# Mutating a nanobody against CopC

The starting design is a 120-residue nanobody (VHH) that sits across strands and neighbouring loops of its target, the copper homeostasis periplasmic binding protein CopC from Burkholderiales. Every structure and binding outcome here is computed, and none is measured.

Target sequence: MKNLLTLSTLALATSLATSPAFAHAKLQSSNPADGAALATAPTELRLKYNEPVEIAMSSIKLIGPGNAAVVTDKIAADPRDDKALVQPLPKLAPGEYRVQWNTMGRDGHHTKGEIRFTVK

Starting design: QVQLQESGGGLVQPGGSLRLSCAASGSTVSKGVVGWYRQTPGNQRELVATIFIDGYRHYADSLKGRFTISRENAENTVYLQMNSLKPEDTAIYYCKYTELDPDGGFVDYWGQGTQVTVSS

Predicted structure:
Amino acid sequence: MKNLLTLSTLALATSLATSPAFAHAKLQSSNPADGAALATAPTELRLKYNEPVEIAMSSIKLIGPGNAAVVTDKIAADPRDDKALVQPLPKLAPGEYRVQWNTMGRDGHHTKGEIRFTVK
Amino acid sequence: QVQLQESGGGLVQPGGSLRLSCAASGSTVSKGVVGWYRQTPGNQRELVATIFIDGYRHYADSLKGRFTISRENAENTVYLQMNSLKPEDTAIYYCKYTELDPDGGFVDYWGQGTQVTVSS
Repeated sequence: MKNLLTLSTLALATSLATSPAFAHAKLQSSNPADGAALATAPTELRLKYNEPVEIAMSSIKLIGPGNAAVVTDKIAADPRDDKALVQPLPKLAPGEYRVQWNTMGRDGHHTKGEIRFTVK
Repeated sequence: QVQLQESGGGLVQPGGSLRLSCAASGSTVSKGVVGWYRQTPGNQRELVATIFIDGYRHYADSLKGRFTISRENAENTVYLQMNSLKPEDTAIYYCKYTELDPDGGFVDYWGQGTQVTVSS
């Protein structure tokens, strides 16, 4: 006779009524990836979101070594992907970089975030 | 400073129509994003409609095409045309204007609200 332990756990599943999962634009991926250490300085930054974003309501600050602000050109749209922001970059010296971004989804809610990368 | 003045609320019978106005001063409504929100007692403000800088419009799914947001640049005013009104549309309606500041952050401005009451 095998003794089967039947664990009858009454799981109280509290389902909270949640707003739609896409109420705010969220950064889905980036190139450079967050935390990347790169042997070659990137020539552009690509931020990919989970939903379409408004380029006219978007900003990117690049902060380099010594907390120095890096002067960049305007954010560009990707005409093939309305979920992406493309930031052309100047020539970057070796060091640690922080990317501070702000954007707005197509429902008008705005979000912000930060990624980091290192140029060796 | 930016100020928003809502008007056009009132008492209406079911099936009736109202046009809400959001008149702005201290900024130009076409240089930012304008949204209409509504609030019932004990609940959070919910998005109704948004009009973007490029004129793209977003509506909450629950409206089923009954509401239209529009922008009149000559009057520096955003409108919400509300048709086929139902008792559940009873709420305080708020206008929100959002712009990017020079540092790339967002600034939100709210109006005082206008009451819409749909009597059964």

Numbering is sequential along each chain and follows no antibody scheme. In the binder's CDR2, F52 lies against target E54, M104 and R106 to G108, while T50 hydrogen-bonds to the backbone of target D107. In CDR3, F106 covers target M57, N102, T103, M104 and H110, and D108 hydrogen-bonds to that histidine. V33 of CDR1 rests on target M57 and M104.

## Step 1: D103E/D108Y

Swapping in D103E/D108Y is predicted to weaken binding relative to the starting design. Binder Y108 keeps the hydrogen bond to target H110 but not the packing, and binder E103 loses a faint touch on target K61. Elsewhere, binder L47 and T50 let go of target D107, while binder D54 gains a salt bridge to target R106. Neither mutation can be blamed alone, and the starting design remains the running best.

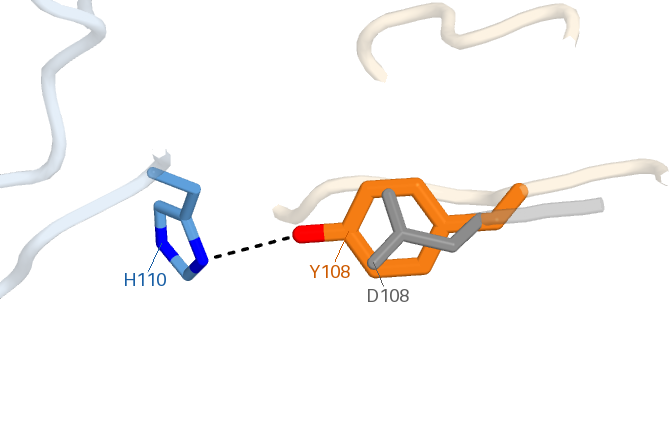
D108Y beside target H110, with the old side chain in gray, the new one in orange and target residues in blue. Here and below, any dashes link polar atoms that lie close in one sampled model; only those that persist from model to model count as bonds in the text.

## Step 2: G105H/F106V/D108R

The G105H/F106V/D108R variant is expected to bind far less avidly than the running best. It has no reliable modelled placement, so its contacts are unknown. Removing both the ring of binder F106 and the acid that bonds to target H110 plausibly leaves CDR3 without an anchor.

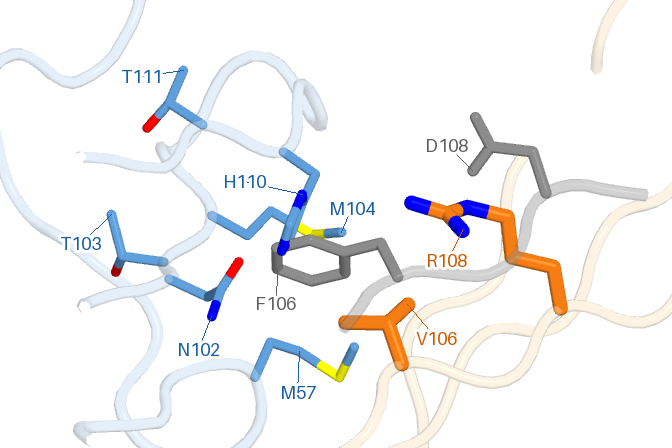
F106V and D108R with target M57, N102, T103, M104 and H110.

## Step 3: T50S/G104T

In the prediction, T50S/G104T renders the binder stickier toward the target. Binder S50 retains a hydroxyl and the hydrogen bond to the target D107 backbone. Binder T104 loses the backbone bonds that glycine makes to target S59 and N102, while binder L100 gains contact with N102. This exchange does not obviously explain the improvement. Both mutations are carried forward.

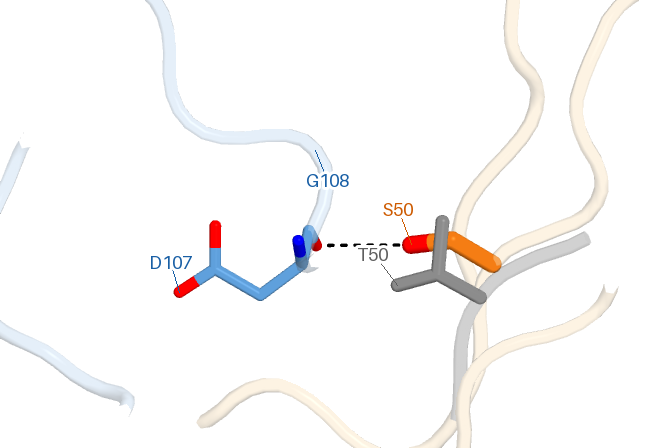
T50S next to target D107 and G108.

## Step 4: T98V/P102Y/F106L

Introducing T98V/P102Y/F106L is predicted to leave a much weaker binder. Binder V98 adds contact with target M57 and H110, and binder Y102 only grazes target K61. Binder L106 no longer reaches target N102, T103 or M104, and binder L100 comes away from target S58 and N102. The lost coverage of the strand probably outweighs anything valine adds.

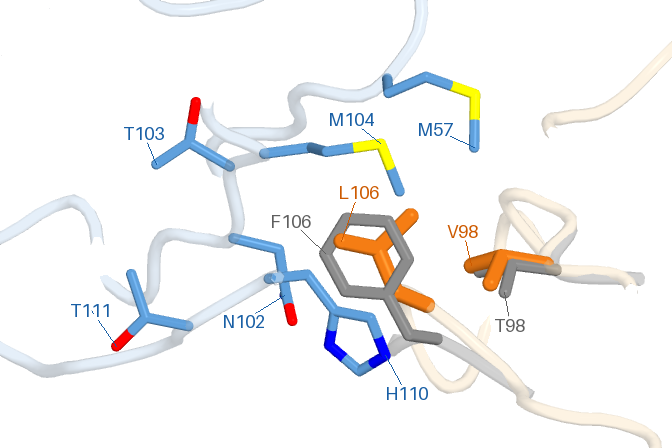
F106L and T98V among target M57, N102, T103, M104 and H110.

## Step 5: V33F/H58E/D108S

The V33F/H58E/D108S variant is expected to bind far less avidly than the running best. Binder F33 trades target M57 for G108, and binder S108 loses the hydrogen bond to target H110. Binder E58 no longer rests on target D107, perhaps because the acids repel. Any of these changes could contribute.

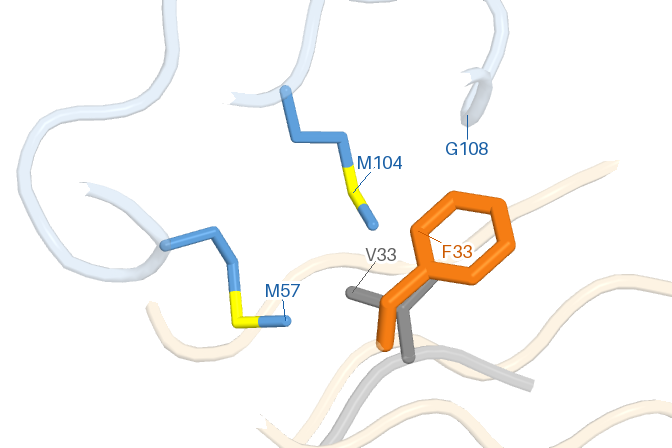
V33F with target M57, M104 and G108.

## Step 6: Y56R

As modelled, Y56R makes the binder stickier toward the target. Tyrosine simply lies against target R106. Arginine keeps that contact, hydrogen-bonds to the R106 backbone and forms a salt bridge with target E54. Binder L47 also picks up target H109. The new interactions appear to outweigh the cost of bringing two arginines close together, and Y56R joins the running best.

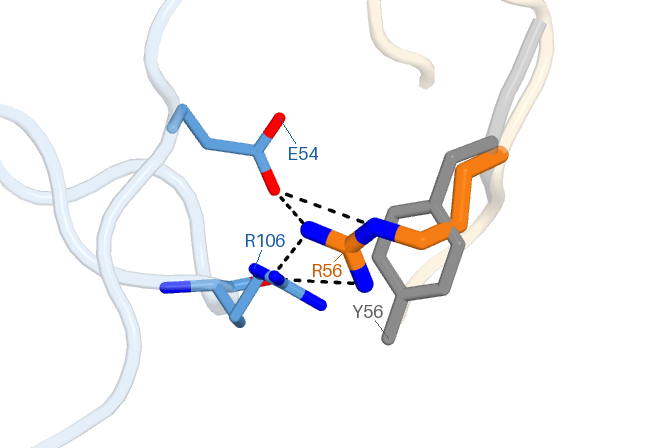
Y56R beside target E54 and R106.

## Step 7: F106H

Swapping in F106H is predicted to leave an about equally good binder. Histidine stays against target N102, T103 and H110, and exchanges packing on target M57 and M104 for a hydrogen bond to the M57 backbone. Binder L100 loses target N102. The polar gain seems to offset the hydrophobic loss, and the running best keeps F106.

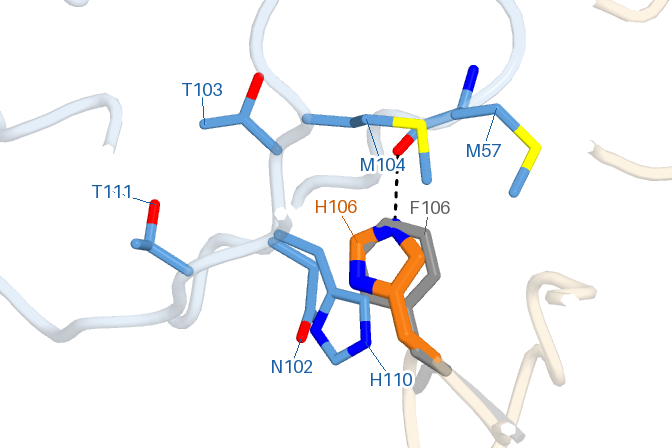
F106H among target M57, N102, T103, M104 and H110.

## Step 8: I53E/R56H/D103G

The I53E/R56H/D103G variant is expected to bind much less avidly than the running best. Binder H56 offers target E54 a hydrogen bond in place of the salt bridge and no longer holds target R106. Binder E53 contacts target A56 instead of M57, and binder S50 and F52 both lose target D107. Position 103 still only brushes target K61, so the CDR2 mutations are the likelier cause.

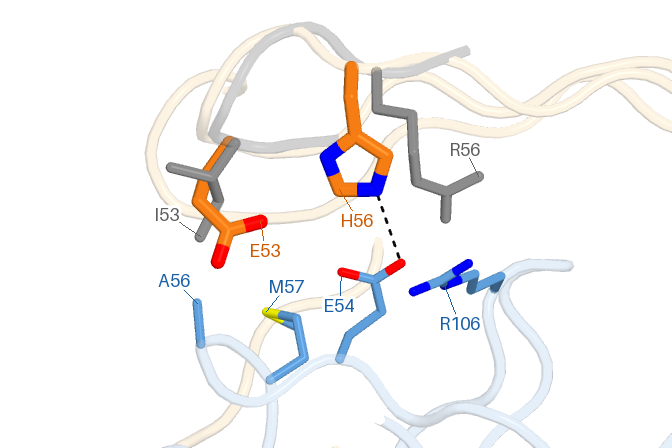
R56H and I53E with target E54, A56, M57 and R106.

## Step 9: V33L

V33L renders the modelled binder less sticky toward the target. Like phenylalanine in step 5, leucine keeps target M104 but exchanges M57 for G108. Binder L47 also loses target D107 and H109, and binder S50 loses its hydrogen bond. This lone mutation suggests that extra bulk at position 33 shifts how the binder sits.

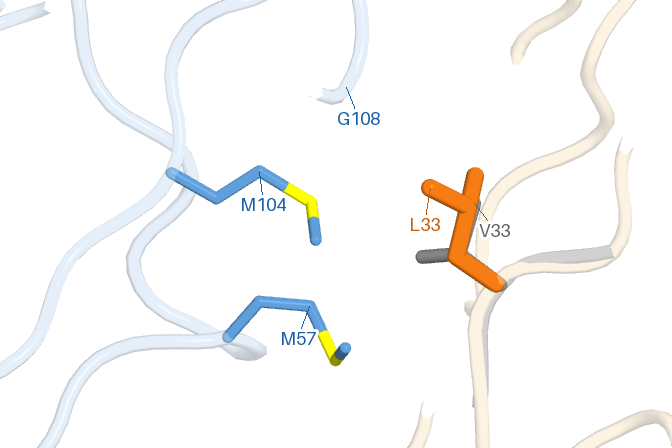
V33L near target M57, M104 and G108, with the old binder laid onto the new pose.

## Step 10: S50K/F52M/R56N

Putting in S50K/F52M/R56N is predicted to give a weaker binder. Binder K50 takes over the salt bridge to target E54 and the bond to the R106 backbone, while binder N56 makes no lasting contact. Binder M52 retains only target E54 from the broad patch that phenylalanine covers. Binder K96 gains a bond to the target G108 backbone, but binder L47, I53 and H58 all lose contacts. Relocating the positive charge apparently cannot make up for the lost packing.

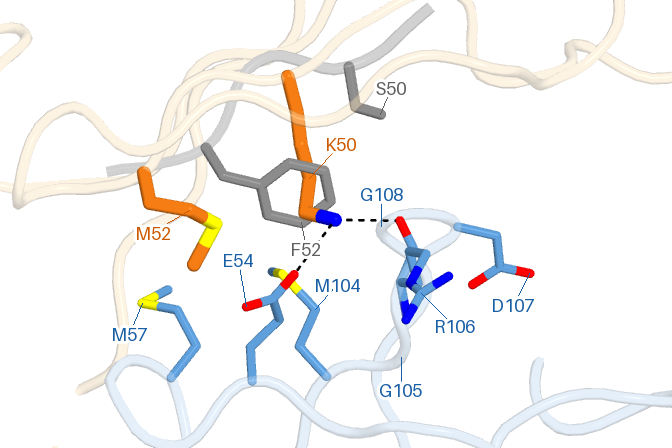
F52M and S50K with target E54, M57 and M104 through G108.

## Step 11: S50A/I53L/F106V

The S50A/I53L/F106V variant is expected to bind less avidly than the running best. Binder A50 has no hydroxyl for the target D107 backbone, and binder V106 reaches only target N102 and H110. Binder L53 preserves the contact with target M57, which points toward the other two mutations without separating them.

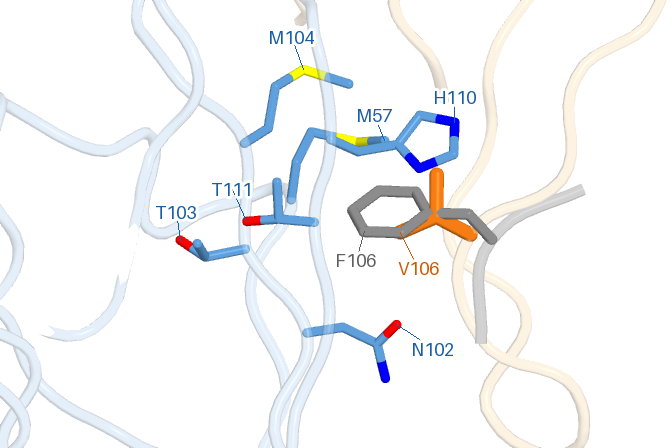
F106V among target M57, N102, T103, M104 and H110.

## Step 12: L100K/D103N

In the prediction, L100K/D103N makes the binder less sticky toward the target. Binder K100 stays on target M57 and bonds to the backbones of target A56 and S58, but gives up leucine's packing on S58 and N102. Binder N103 remains marginal at target K61. The new bonds may not repay the cost of taking lysine's charge partly out of water, though removing an acid near K61 could also matter.

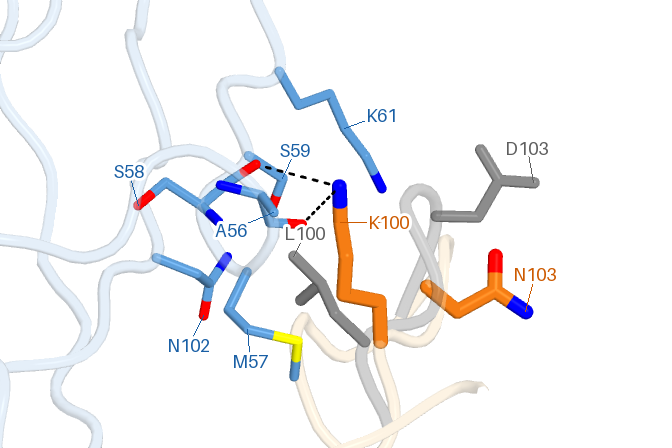
L100K and D103N with target A56 through S59, K61 and N102.

## Step 13: S50T/F106H

Swapping in S50T/F106H is predicted to leave binding about the same. Binder T50 both bonds to and rests on target D107, and binder H106 repeats the trade of step 7. Binder T98 gains target M57, while binder R56 loses its bond to the target R106 backbone. The changes seem to balance, and neither mutation is kept.

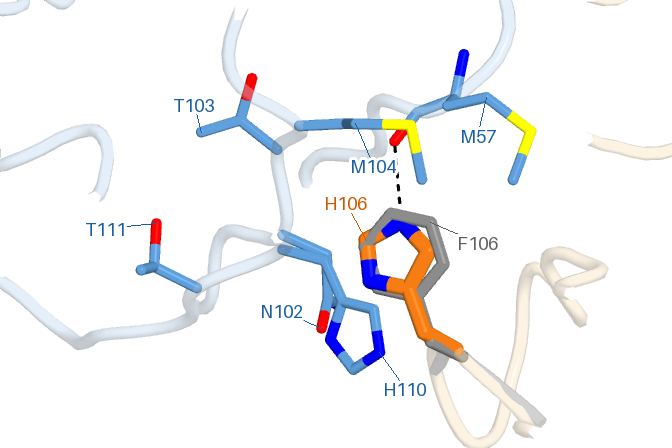
F106H with target M57, N102 through M104, H110 and T111.

## Step 14: F52L/F106W

The F52L/F106W variant is expected to bind far less avidly than the running best. Binder L52, like methionine in step 10, holds only target E54, and binder R56 loses its grip on target R106. Binder W106 bonds to the target M57 backbone but leaves target N102 and T103. Hydrophobicity alone seems insufficient, with shape mattering at one or both positions.

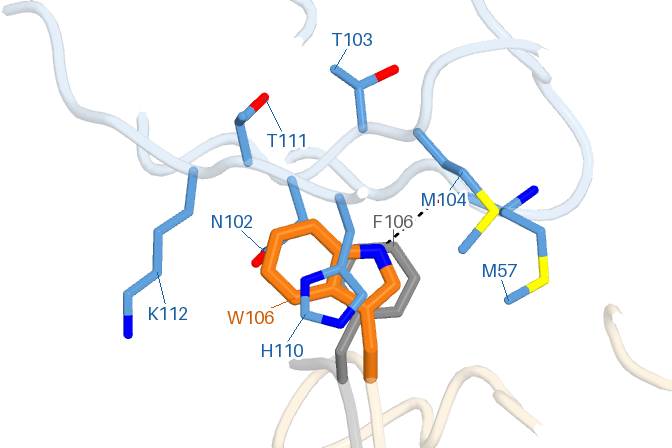
F106W among target M57, N102 through M104 and H110 through K112.

## Step 15: H58K/D108E

As modelled, H58K/D108E renders the binder neither noticeably more nor less sticky. Binder K58 still lies against target D107, and binder E108 still hydrogen-bonds to target H110. Binder L47 and S50 lose their hold on D107, so similar losses may not by themselves explain steps 1 and 9. The running best is unchanged.

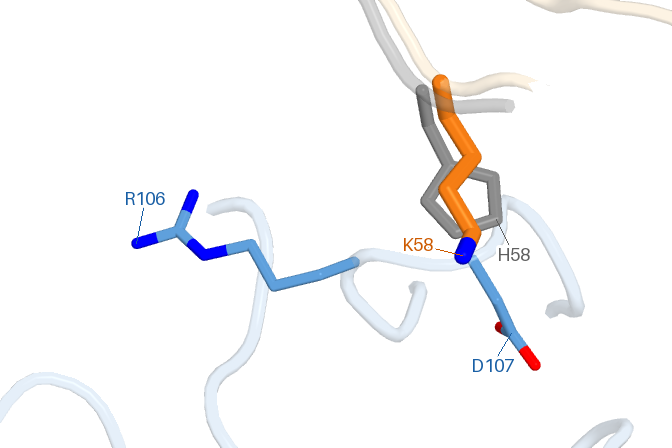
H58K beside target R106 and D107.

## Step 16: T104G/G105D/F106H

Introducing T104G/G105D/F106H is predicted to give a stronger binder. Restoring binder G104 brings back the backbone bonds to target S59 and N102. Binder D105, replacing a glycine that hardly meets the target, forms a salt bridge with target K61, which the backbone of binder D103 now also engages. Binder H106 again bonds to the target M57 backbone. Since F106H alone changes little, the gain plausibly comes from positions 104 and 105, although neither is tested separately. All three mutations are kept.

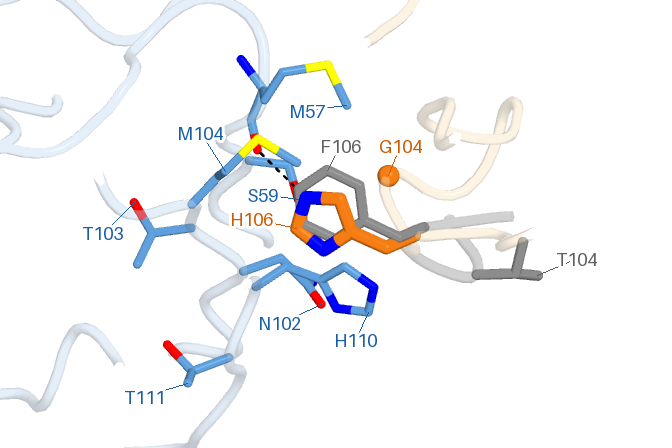
F106H and T104G with target M57, S59, N102, T103, M104 and H110.

## The final design

The design from step 16 is the best overall, with a confidently modelled interface and far better predicted binding than the start. Its net mutations are T50S/Y56R/G105D/F106H.

Final design: QVQLQESGGGLVQPGGSLRLSCAASGSTVSKGVVGWYRQTPGNQRELVASIFIDGRRHYADSLKGRFTISRENAENTVYLQMNSLKPEDTAIYYCKYTELDPDGDHVDYWGQGTQVTVSS

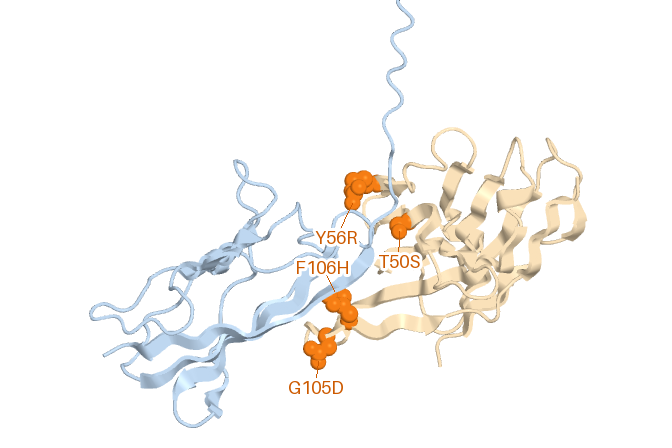
The whole final complex, with the target in pale blue, the binder in pale orange and side chains that differ from the start as orange spheres.

## What CopC wants from a binder

The predictions favor two flat rings at the core of the interface. Binder F52 spans target E54, M104 and R106 to G108, and phenylalanine or histidine at binder position 106 covers target N102, T103 and H110. Around target M57 and M104, they favor a compact V33 on the binder, supported by I53, T98 and L100.

At the edges, the favored design pairs charges, with binder R56 facing target E54 and binder D105 facing target K61. It also has a small hydroxyl side chain at binder position 50 for the target D107 backbone, and an acid at binder position 108 for target H110. Glycine at binder position 104 permits backbone bonds to the target strands, although an improved design also occurs without it.

The clearest thing to avoid is extra bulk at binder position 33. Variants with an aliphatic residue at 52, valine, leucine or tryptophan at 106, histidine or asparagine at 56, or a charge at 53 or 100 also have weaker predicted binding, though each carries other mutations too. Overall, the predictions favor adding polar contacts at the rim while both rings stay in place.